A binder for this site on a GRAM domain-containing protein from Bacteroidota faced a mixed chemical problem. The target's strands and loops presented nonpolar side chains, which favor burial, beside carboxylates and amides, which are costly to remove from water without a hydrogen-bonding partner.

Target sequence: MSANIREKLEAEKIVKDEPAMWVDSASVMQNGRLILTSKHLVFMLNDAQNAAITIDLDTINAISNETVLVDSNIMSVTYLQYDNVKFSVLNYEDWEKAIEGQRIQPHI

Starting nanobody (VHH) sequence: QVQLQESGGGLVQPGGSLRLSCAASGTLEDIPNVGWYRQAPGKERELVASIFVSGSTNYAESVEGRFTISRDNVKNTLYLQMNSLKPEDTAMYYCRDPGSNSWGQGTQVTVSS

Co-folded model of the target and the binder:
């Protein structure tokens, strides 16, 4: 067993860690947490020790709000050019800003 | 660290069937989301099927009704049953754990018209 994924994420400094749901293609949702670090966007199922997905921020092509439903907060992430995943999050705009802030990481 | 190894590919006629296997070196049940991906020459990689530890499955539209993903936690193996194969299914097939970004080496499926 490799080291706990949370330990790896703590070394990268966690920027955001909130409840979220993975949205499957048939509107089936998997409860968990969405975690953003300086390098990765990670989804953890509740009670899991391993990530369900780990996305390198440098590979993200697009982030958008799926607006199929009124007041939707379904964040769609396209990465590695063709891969896509969707998360139901508490606030899409907060997540978009947080992720873009880490991807653009300014010289300050 | 779980390692993944695919097998079961081969040459098959249109309308035929194949069963792909993905053996995990660790505990497959500890991988929350695992699936099969494929890539044909000159084309982008695509998801074929995935299965969550909960048993929830997802299929690409192009294979729905023809392919079935399953886990065997006793044998520690992920399967892809492929029926009614078409030339368009010709590709290298990969087993993947998106949580650790682990890939297998791939197994070739060729459907010869």
């Amino acid at each position: 067993m490799s080291a706990n994924i949370r330990e790896k994420l703590e070394a990268e400094k966690i920027v955001k860690d909130e409840p979220a749901m993975w949205v499957d293609s048939a509107s089936v949702m998997q409860n968990g947490r969405l975690i953003l670090t300086s390098k990765h966007l990670v989804f953890m199922l509740n009670d899991a020790q391993n990530a369900a997905i780990t996305i390198d921020l440098d590979t993200i092509n697009a982030i958008s709000n799926e607006t199929v439903l009124v007041d939707s907060n379904i964040m769609s992430v396209t990465y590695l050019q063709y891969d896509n995943v969707k998360f139901s999050v508490l606030n899409y705009e907060d997540w978009e800003k947080a992720i873009e802030g880490q991807r653009i990481q300014p010289h300050i | 660290q779980v390692q993944l190894q695919e097998s079961g590919g081969g040459l098959v006629q249109p309308g035929g069937s194949l069963r792909l296997s993905c053996a995990a070196s660790g505990t497959l049940e500890d991988i929350p989301n695992v699936g099969w991906y494929r890539q044909a020459p000159g084309k982008e990689r695509e998801l074929v099927a995935s299965i969550f530890v909960s048993g929830s499955t997802n299929y690409a539209e192009s294979v729905e009704g023809r392919f079935t993903i399953s886990r065997d936690n006793v044998k520690n193996t992920l399967y892809l049953q492929m029926n009614s194969l078409k030339p368009e299914d010709t590709a290298m097939y990969y087993c993947r754990d998106p949580g650790s970004n682990s890939w297998g080496q791939g197994t070739q499926v060729t459907v010869s018209s």

Residues are numbered sequentially along each chain, without an antibody numbering scheme. All structures and binding effects described here were computed, and however reasonable they seem, none was measured.

In the starting model, binder Pro32 in CDR1 lay against target Leu45 and Asn50 to Ala52, while binder Phe52 in CDR2 covered target Trp22, Gln30 and Leu45. The CDR3 backbone hydrogen-bonded to target Ala52 and Thr54, and binder Arg96 formed a salt bridge with target Asp83. Each design introduced substitutions into the best nanobody so far, called the parent sequence.

## Design 1: positions 58 and 98

Asn58 to Lys in CDR2, with Pro98 to Gly in CDR3, scored above the starting sequence and became the parent. Position 58 exchanged a hydrogen bond to target Ser25 for one to the target Asn84 backbone. Gly98 lost proline's packing on target Ile53 but kept the backbone bond to Thr54. The pose shifted, bringing binder Tyr37 against target Leu80 and Asp83 and drawing CDR1 away from Asn50. Neither substitution could be credited alone.

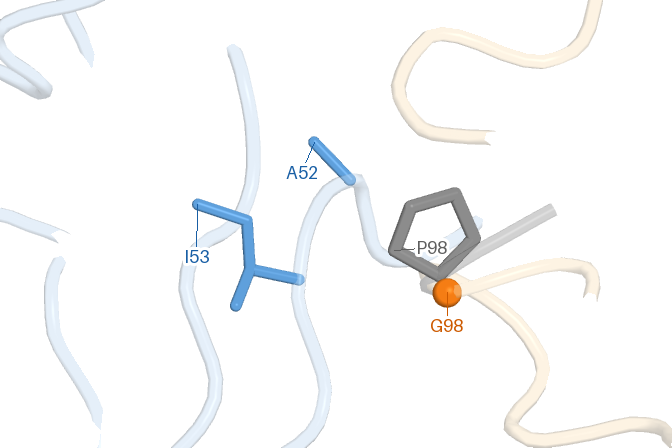
Pro98 to Gly near target Ala52 and Ile53, with the old side chain gray, the new one orange and target residues blue. Throughout, dashed lines are the polar contacts of just the one model drawn; the description keeps to bonds found in a majority of the models.

## Design 2: positions 52 and 54

Phe52 to Leu and Ser54 to Asn, both in CDR2, together underperformed the parent in silico. Leu52 still touched target Trp22, but Asn54 bonded to target Gln30 in place of serine's contacts with Asp24 and Val28. Binder Tyr37 lost its new contacts as the pose moved. The smaller leucine may have covered the tryptophan less well.

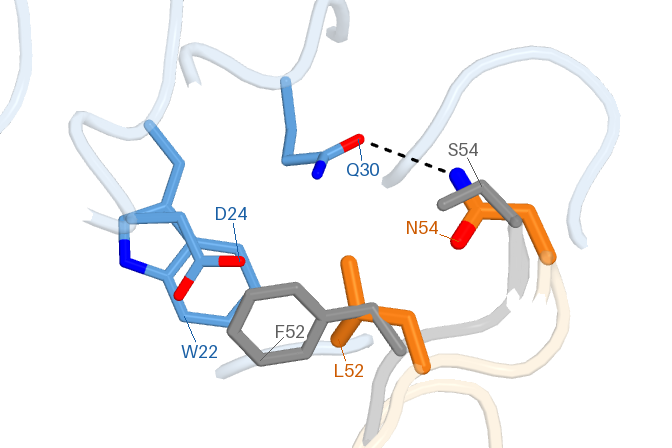
Ser54 to Asn and Phe52 to Leu near target Trp22, Asp24 and Gln30, with the old binder laid onto the new pose.

## Design 3: positions 52 and 99

Combining Phe52 to Ile with Gly99 to Ser in CDR3 was computed to be strongly unfavorable. No reliable complex emerged. Phe52 had rested on target Trp22 and Asp24, and the Gly99 backbone had bonded to target Thr54. Losing the ring or crowding this close backbone approach could each have been responsible.

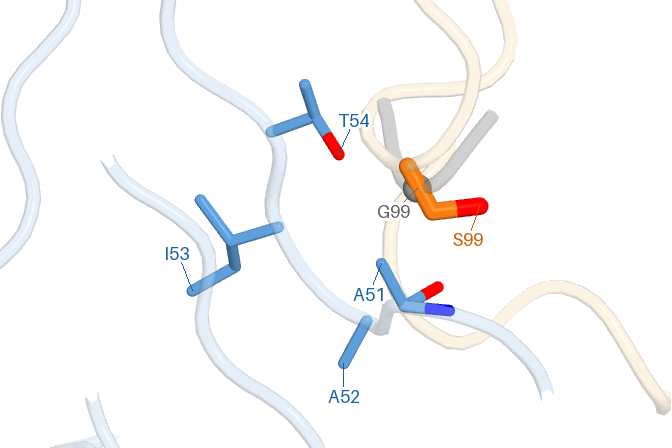
Gly99 to Ser beside target Ala51 to Thr54, overlaid on the parent's pose.

## Design 4: positions 32 and 98

With Pro32 to Ile in CDR1 and Gly98 to Asn, the design scored about level with the parent, which was retained. Ile32 kept target Leu45 and Ala52, gave up Trp22 and reached Asn50 and Ala51. Asn98 preserved the backbone bond to target Thr54. In the shifted pose, CDR1 gains apparently offset lost framework packing.

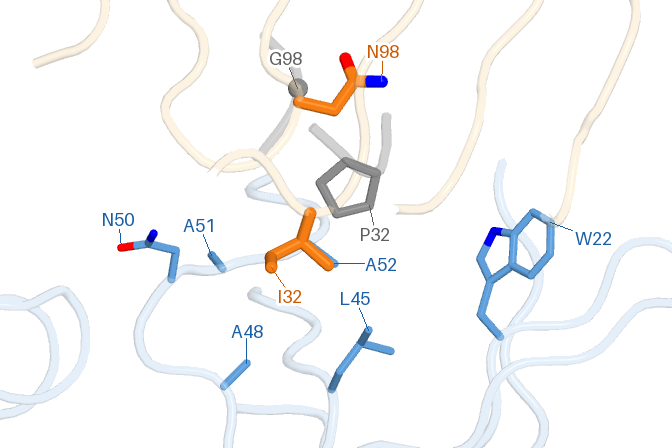
Pro32 to Ile and Gly98 to Asn, with target Trp22, Leu45 and Asn50 to Ala52.

## Design 5: position 33

Asn33 to Leu in CDR1 scored below the parent. Asparagine had only grazed target Ala52, Ile53 and Tyr79, and leucine added just a glancing contact with Trp22. Meanwhile, CDR2 lost contacts with target Trp22, Asp24 and Val28. The nonpolar side chain seemed to disturb its neighbors without finding useful packing.

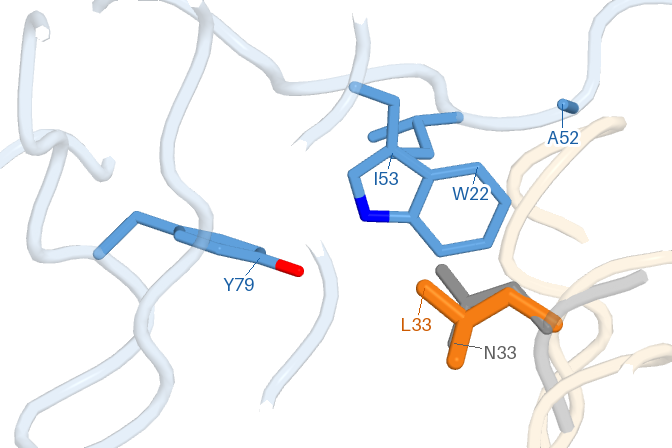
Asn33 to Leu near target Trp22, Ala52, Ile53 and Tyr79.

## Design 6: position 54

Ser54 to Trp underperformed severely in silico, and its placement on the target was uncertain. Serine had hydrogen-bonded to target Asp24 and fitted against Val28. A bulky indole probably could not occupy that space or reproduce the hydroxyl's geometry.

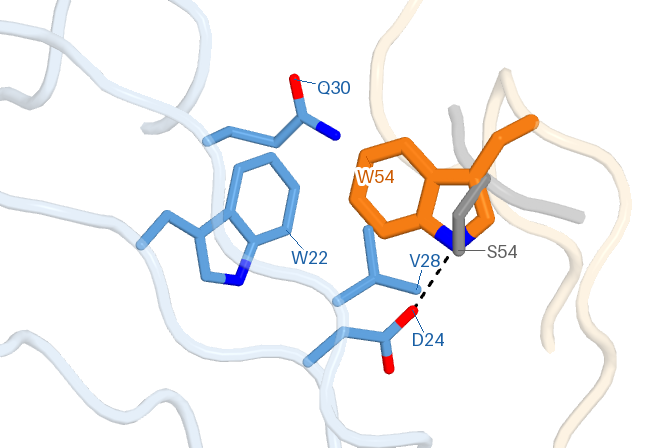
Ser54 to Trp with target Trp22, Asp24, Val28 and Gln30.

## Design 7: position 56

The CDR2 substitution Ser56 to Tyr scored far below the parent. Serine had bonded to target Asp24, including its backbone, whereas the variant had no dependable pose. Tyrosine also carries a hydroxyl, but at the end of a rigid ring that may have been too large here.

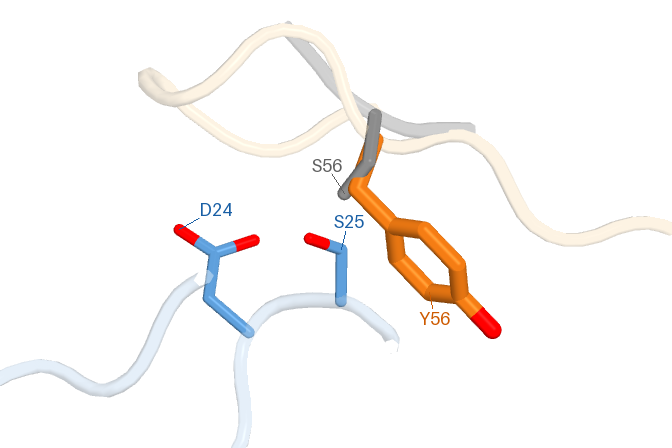
Ser56 to Tyr near target Asp24 and Ser25, superposed on the parent's pose.

## Design 8: positions 32 and 52

Pro32 to Glu, paired with Phe52 to Tyr, was computed to be highly unfavorable. The complex could not be modelled with confidence. Both original residues had packed on target Trp22, and proline also on Leu45 and Ala52. Burying a charge or a hydroxyl on that nonpolar surface would probably be costly.

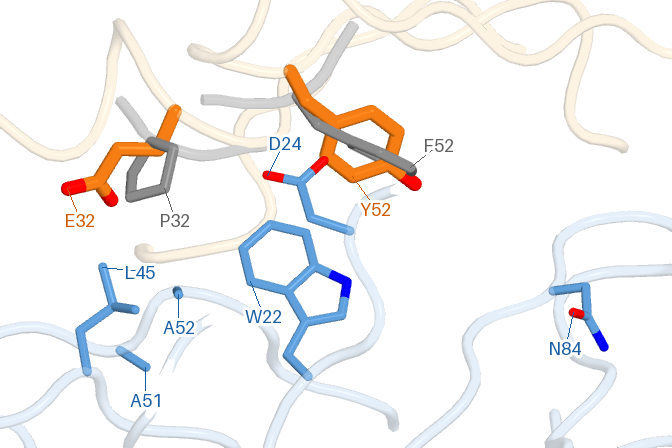
Phe52 to Tyr and Pro32 to Glu near target Trp22, Asp24, Leu45 and Ala52, placed on the parent's pose.

## Design 9: positions 33 and 96

A design carrying Asn33 to Arg and the CDR3 substitution Arg96 to Tyr greatly underperformed in silico. It yielded no credible binding mode. Arg96 had bonded to the target Thr54 backbone, which tyrosine might not reach, while a long cation at position 33 may have crowded target Ala52 and Ile53.

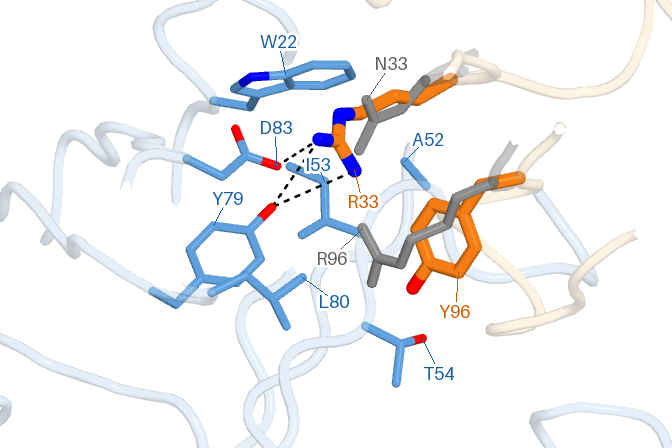
Asn33 to Arg and Arg96 to Tyr, with target Ala52 to Thr54, Tyr79 and Asp83.

## Design 10: position 98

Gly98 to Phe outperformed the parent in silico and replaced it. The ring packed on target Ile53 while the backbone bond to Thr54 persisted. The pose shifted, restoring CDR1 contacts with target Asn50 and Ala51 at the expense of framework contacts with Leu80 and Gln81. Added nonpolar burial and a less flexible backbone could both have helped.

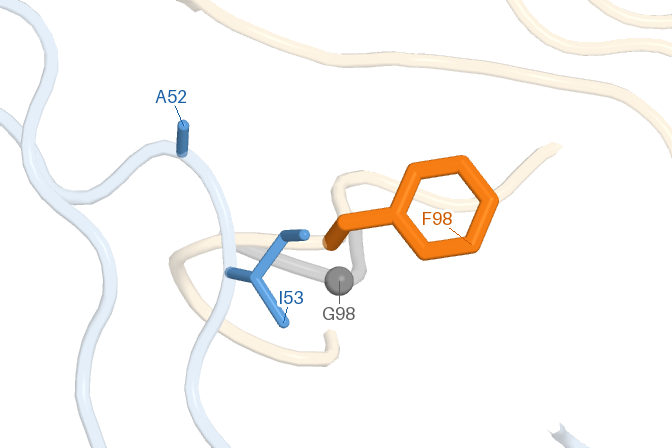
Gly98 to Phe beside target Ala52 and Ile53.

## Design 11: position 100

Ser100 to Trp in CDR3 scored far below the new parent. Serine had made no consistent contact, and tryptophan reached target Ala3 and Ile5. However, binder Tyr37 and Arg45 left target Tyr82, and binder Ser54 lost its bond to target Gln30. The peripheral contact apparently came at the expense of the established interface.

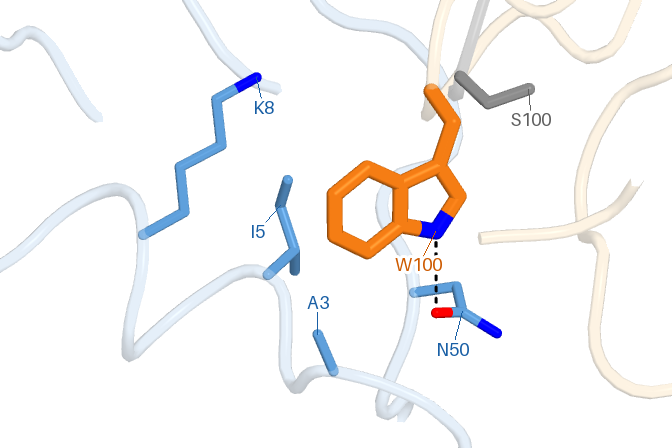
Ser100 to Trp with target Ala3, Ile5, Lys8 and Asn50.

## Design 12: positions 56 and 98

Ser56 to Ile together with Phe98 to Leu was computed to be favorable, and both were carried forward. Ile56 packed on target Gln30, where serine had by then been hydrogen-bonding. Leu98 gave up target Ile53 but retained the Thr54 backbone bond. Binder Phe52 gained target Phe43 and Ala52, suggesting that the pair let its ring settle more fully onto the nonpolar surface.

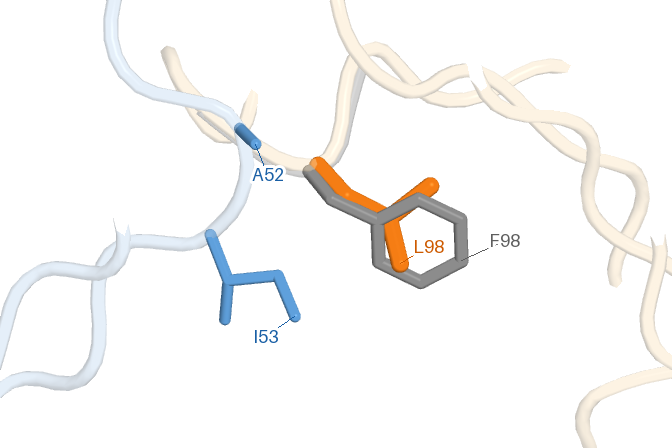
Phe98 to Leu beside target Ala52 and Ile53.

## Design 13: positions 33 and 58

Asn33 to Leu, combined with the reversion Lys58 to Asn, underperformed this parent by a wide margin in silico. No pose was well supported. In the parent, Asn33 bonded to the target Ala52 backbone, and Lys58 lay along target Trp22 and formed a salt bridge with Asp24. Leucine could not supply that hydrogen bond, nor asparagine the charge.

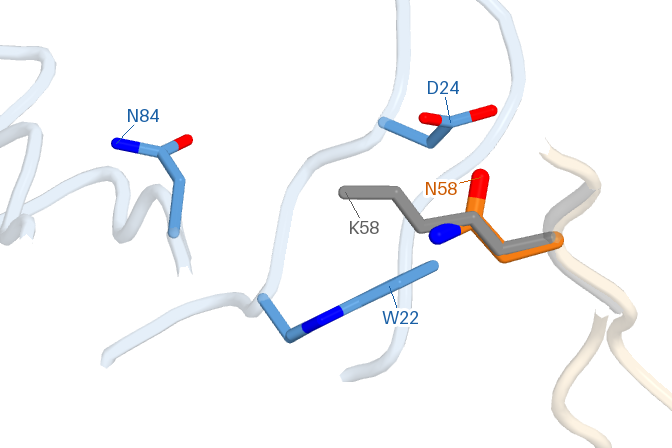
Lys58 to Asn near target Trp22, Asp24 and Asn84, overlaid on the parent's pose.

## Design 14: positions 53 and 98

Val53 to Glu in CDR2 and Leu98 to Trp were jointly computed to be very unfavorable. The binder's position became uncertain. Valine had only brushed target Leu45, a poor neighbor for a carboxylate. Alternatively, tryptophan may have been too bulky to preserve the backbone bond to target Thr54, although phenylalanine had fitted.

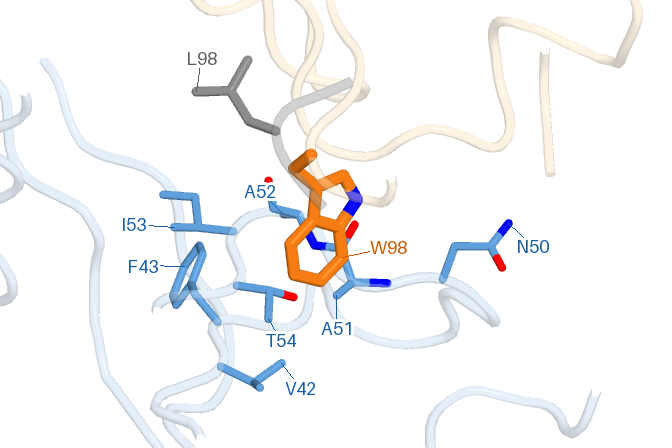
Leu98 to Trp near target Val42, Phe43 and Asn50 to Thr54, set on the parent's pose.

## Design 15: positions 32 and 52

Pro32 to Gly with Phe52 to Ile scored far below the parent and gave no trustworthy complex. The original side chains had converged on target Leu45 and Ala52, with the phenyl ring also covering Trp22, Gln30 and Phe43. Shrinking both probably stripped away central packing, and glycine may have loosened CDR1.

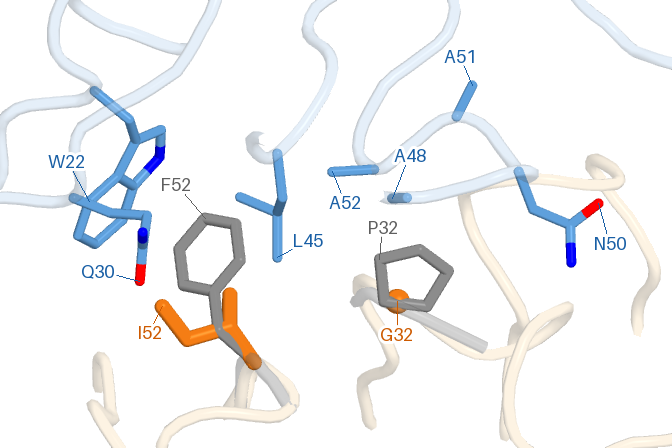
Phe52 to Ile and Pro32 to Gly near target Trp22, Gln30, Leu45 and Ala52, laid onto the parent's pose.

## Design 16: position 32

On its own, Pro32 to Tyr was computed to be strongly unfavorable. A convincing pose was again absent. Proline had nestled against target Leu45, Asn50, Ala51 and Ala52. Since isoleucine had been tolerated in design 4, the likelier problem was tyrosine's size or polarity rather than loss of the proline ring.

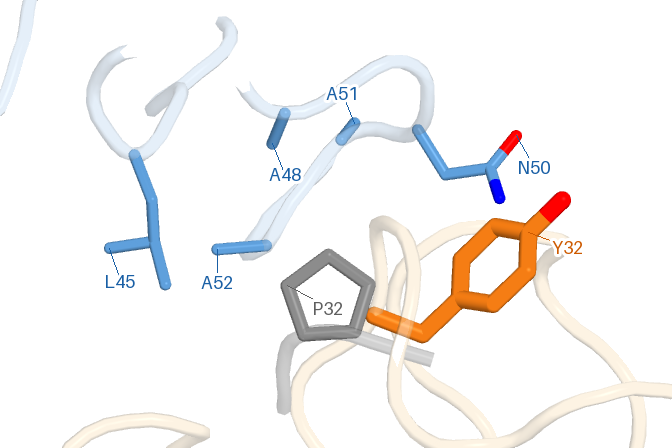
Pro32 to Tyr with target Leu45, Ala48 and Asn50 to Ala52, shown on the parent's pose.

## Design 17: positions 30 and 54

Asp30 to Glu in CDR1, alongside Ser54 to Glu, underperformed heavily in silico and left the complex poorly defined. Asp30 had bonded to target Asn50 through its backbone, so that contact offered little explanation. Glu54 replaced a small partner for target Gln30 and may have been repelled by nearby target Asp24.

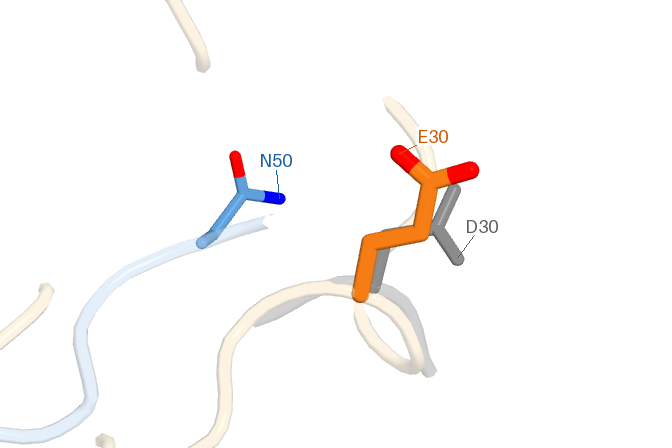
Asp30 to Glu beside target Asn50, superposed on the parent's pose.

## Design 18: positions 53 and 101

Val53 to Ile, with Asn101 to Leu in CDR3, scored far below the parent. Ile53 of the binder, like valine, scarcely met target Leu45. Leu101 packed on target His40 and Thr54 but could not retain asparagine's bond to the Thr54 backbone. Despite some gains elsewhere, packing on target Tyr82 and Phe43 disappeared. The lost hydrogen bond was a plausible cause, though it was not tested alone.

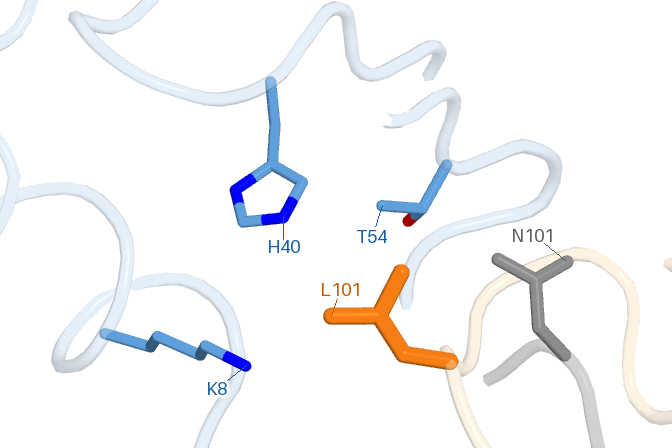
Asn101 to Leu with target Lys8, His40 and Thr54.

## The resulting nanobody

Design 12 was the best overall and scored far above the starting sequence, with a confidently predicted interface. Its net substitutions were Ser56 to Ile, Asn58 to Lys and Pro98 to Leu.

Final sequence: QVQLQESGGGLVQPGGSLRLSCAASGTLEDIPNVGWYRQAPGKERELVASIFVSGITKYAESVEGRFTISRDNVKNTLYLQMNSLKPEDTAMYYCRDLGSNSWGQGTQVTVSS

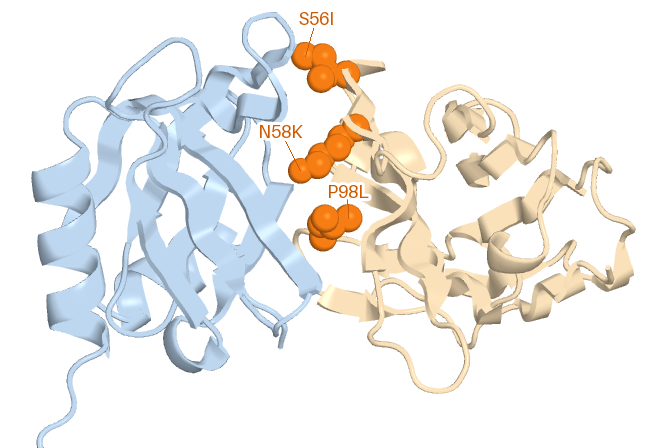
The whole final complex, with the target pale blue, the binder pale orange and side chains that differ from the start as orange spheres.

The predictions favored a nonpolar center, with phenylalanine at binder position 52 over target Trp22, Phe43 and Leu45, and a compact nonpolar residue such as proline at position 32. Beside it, the preferred binder carried a small hydrogen-bonding Ser54 and an aliphatic Ile56 against target Gln30.

Along the target strand from Ala52 to Thr54, the models favored backbone hydrogen bonds from binder Gly99 and position 98, where leucine or phenylalanine was accommodated, supported by binder Asn33 and Asn101. Binder Lys58 and Arg96 complemented target Asp24 and Asp83, while framework Tyr37 and Arg45 packed on target Tyr82.

The predictions disfavored tyrosine at binder positions 32 and 56, tryptophan at 54 and 100, and leucine at 33. With less certainty, because the substitutions came in pairs, they also argued against replacing Phe52, Gly99 or Asn101 and against adding carboxylates at positions 32, 53 or 54.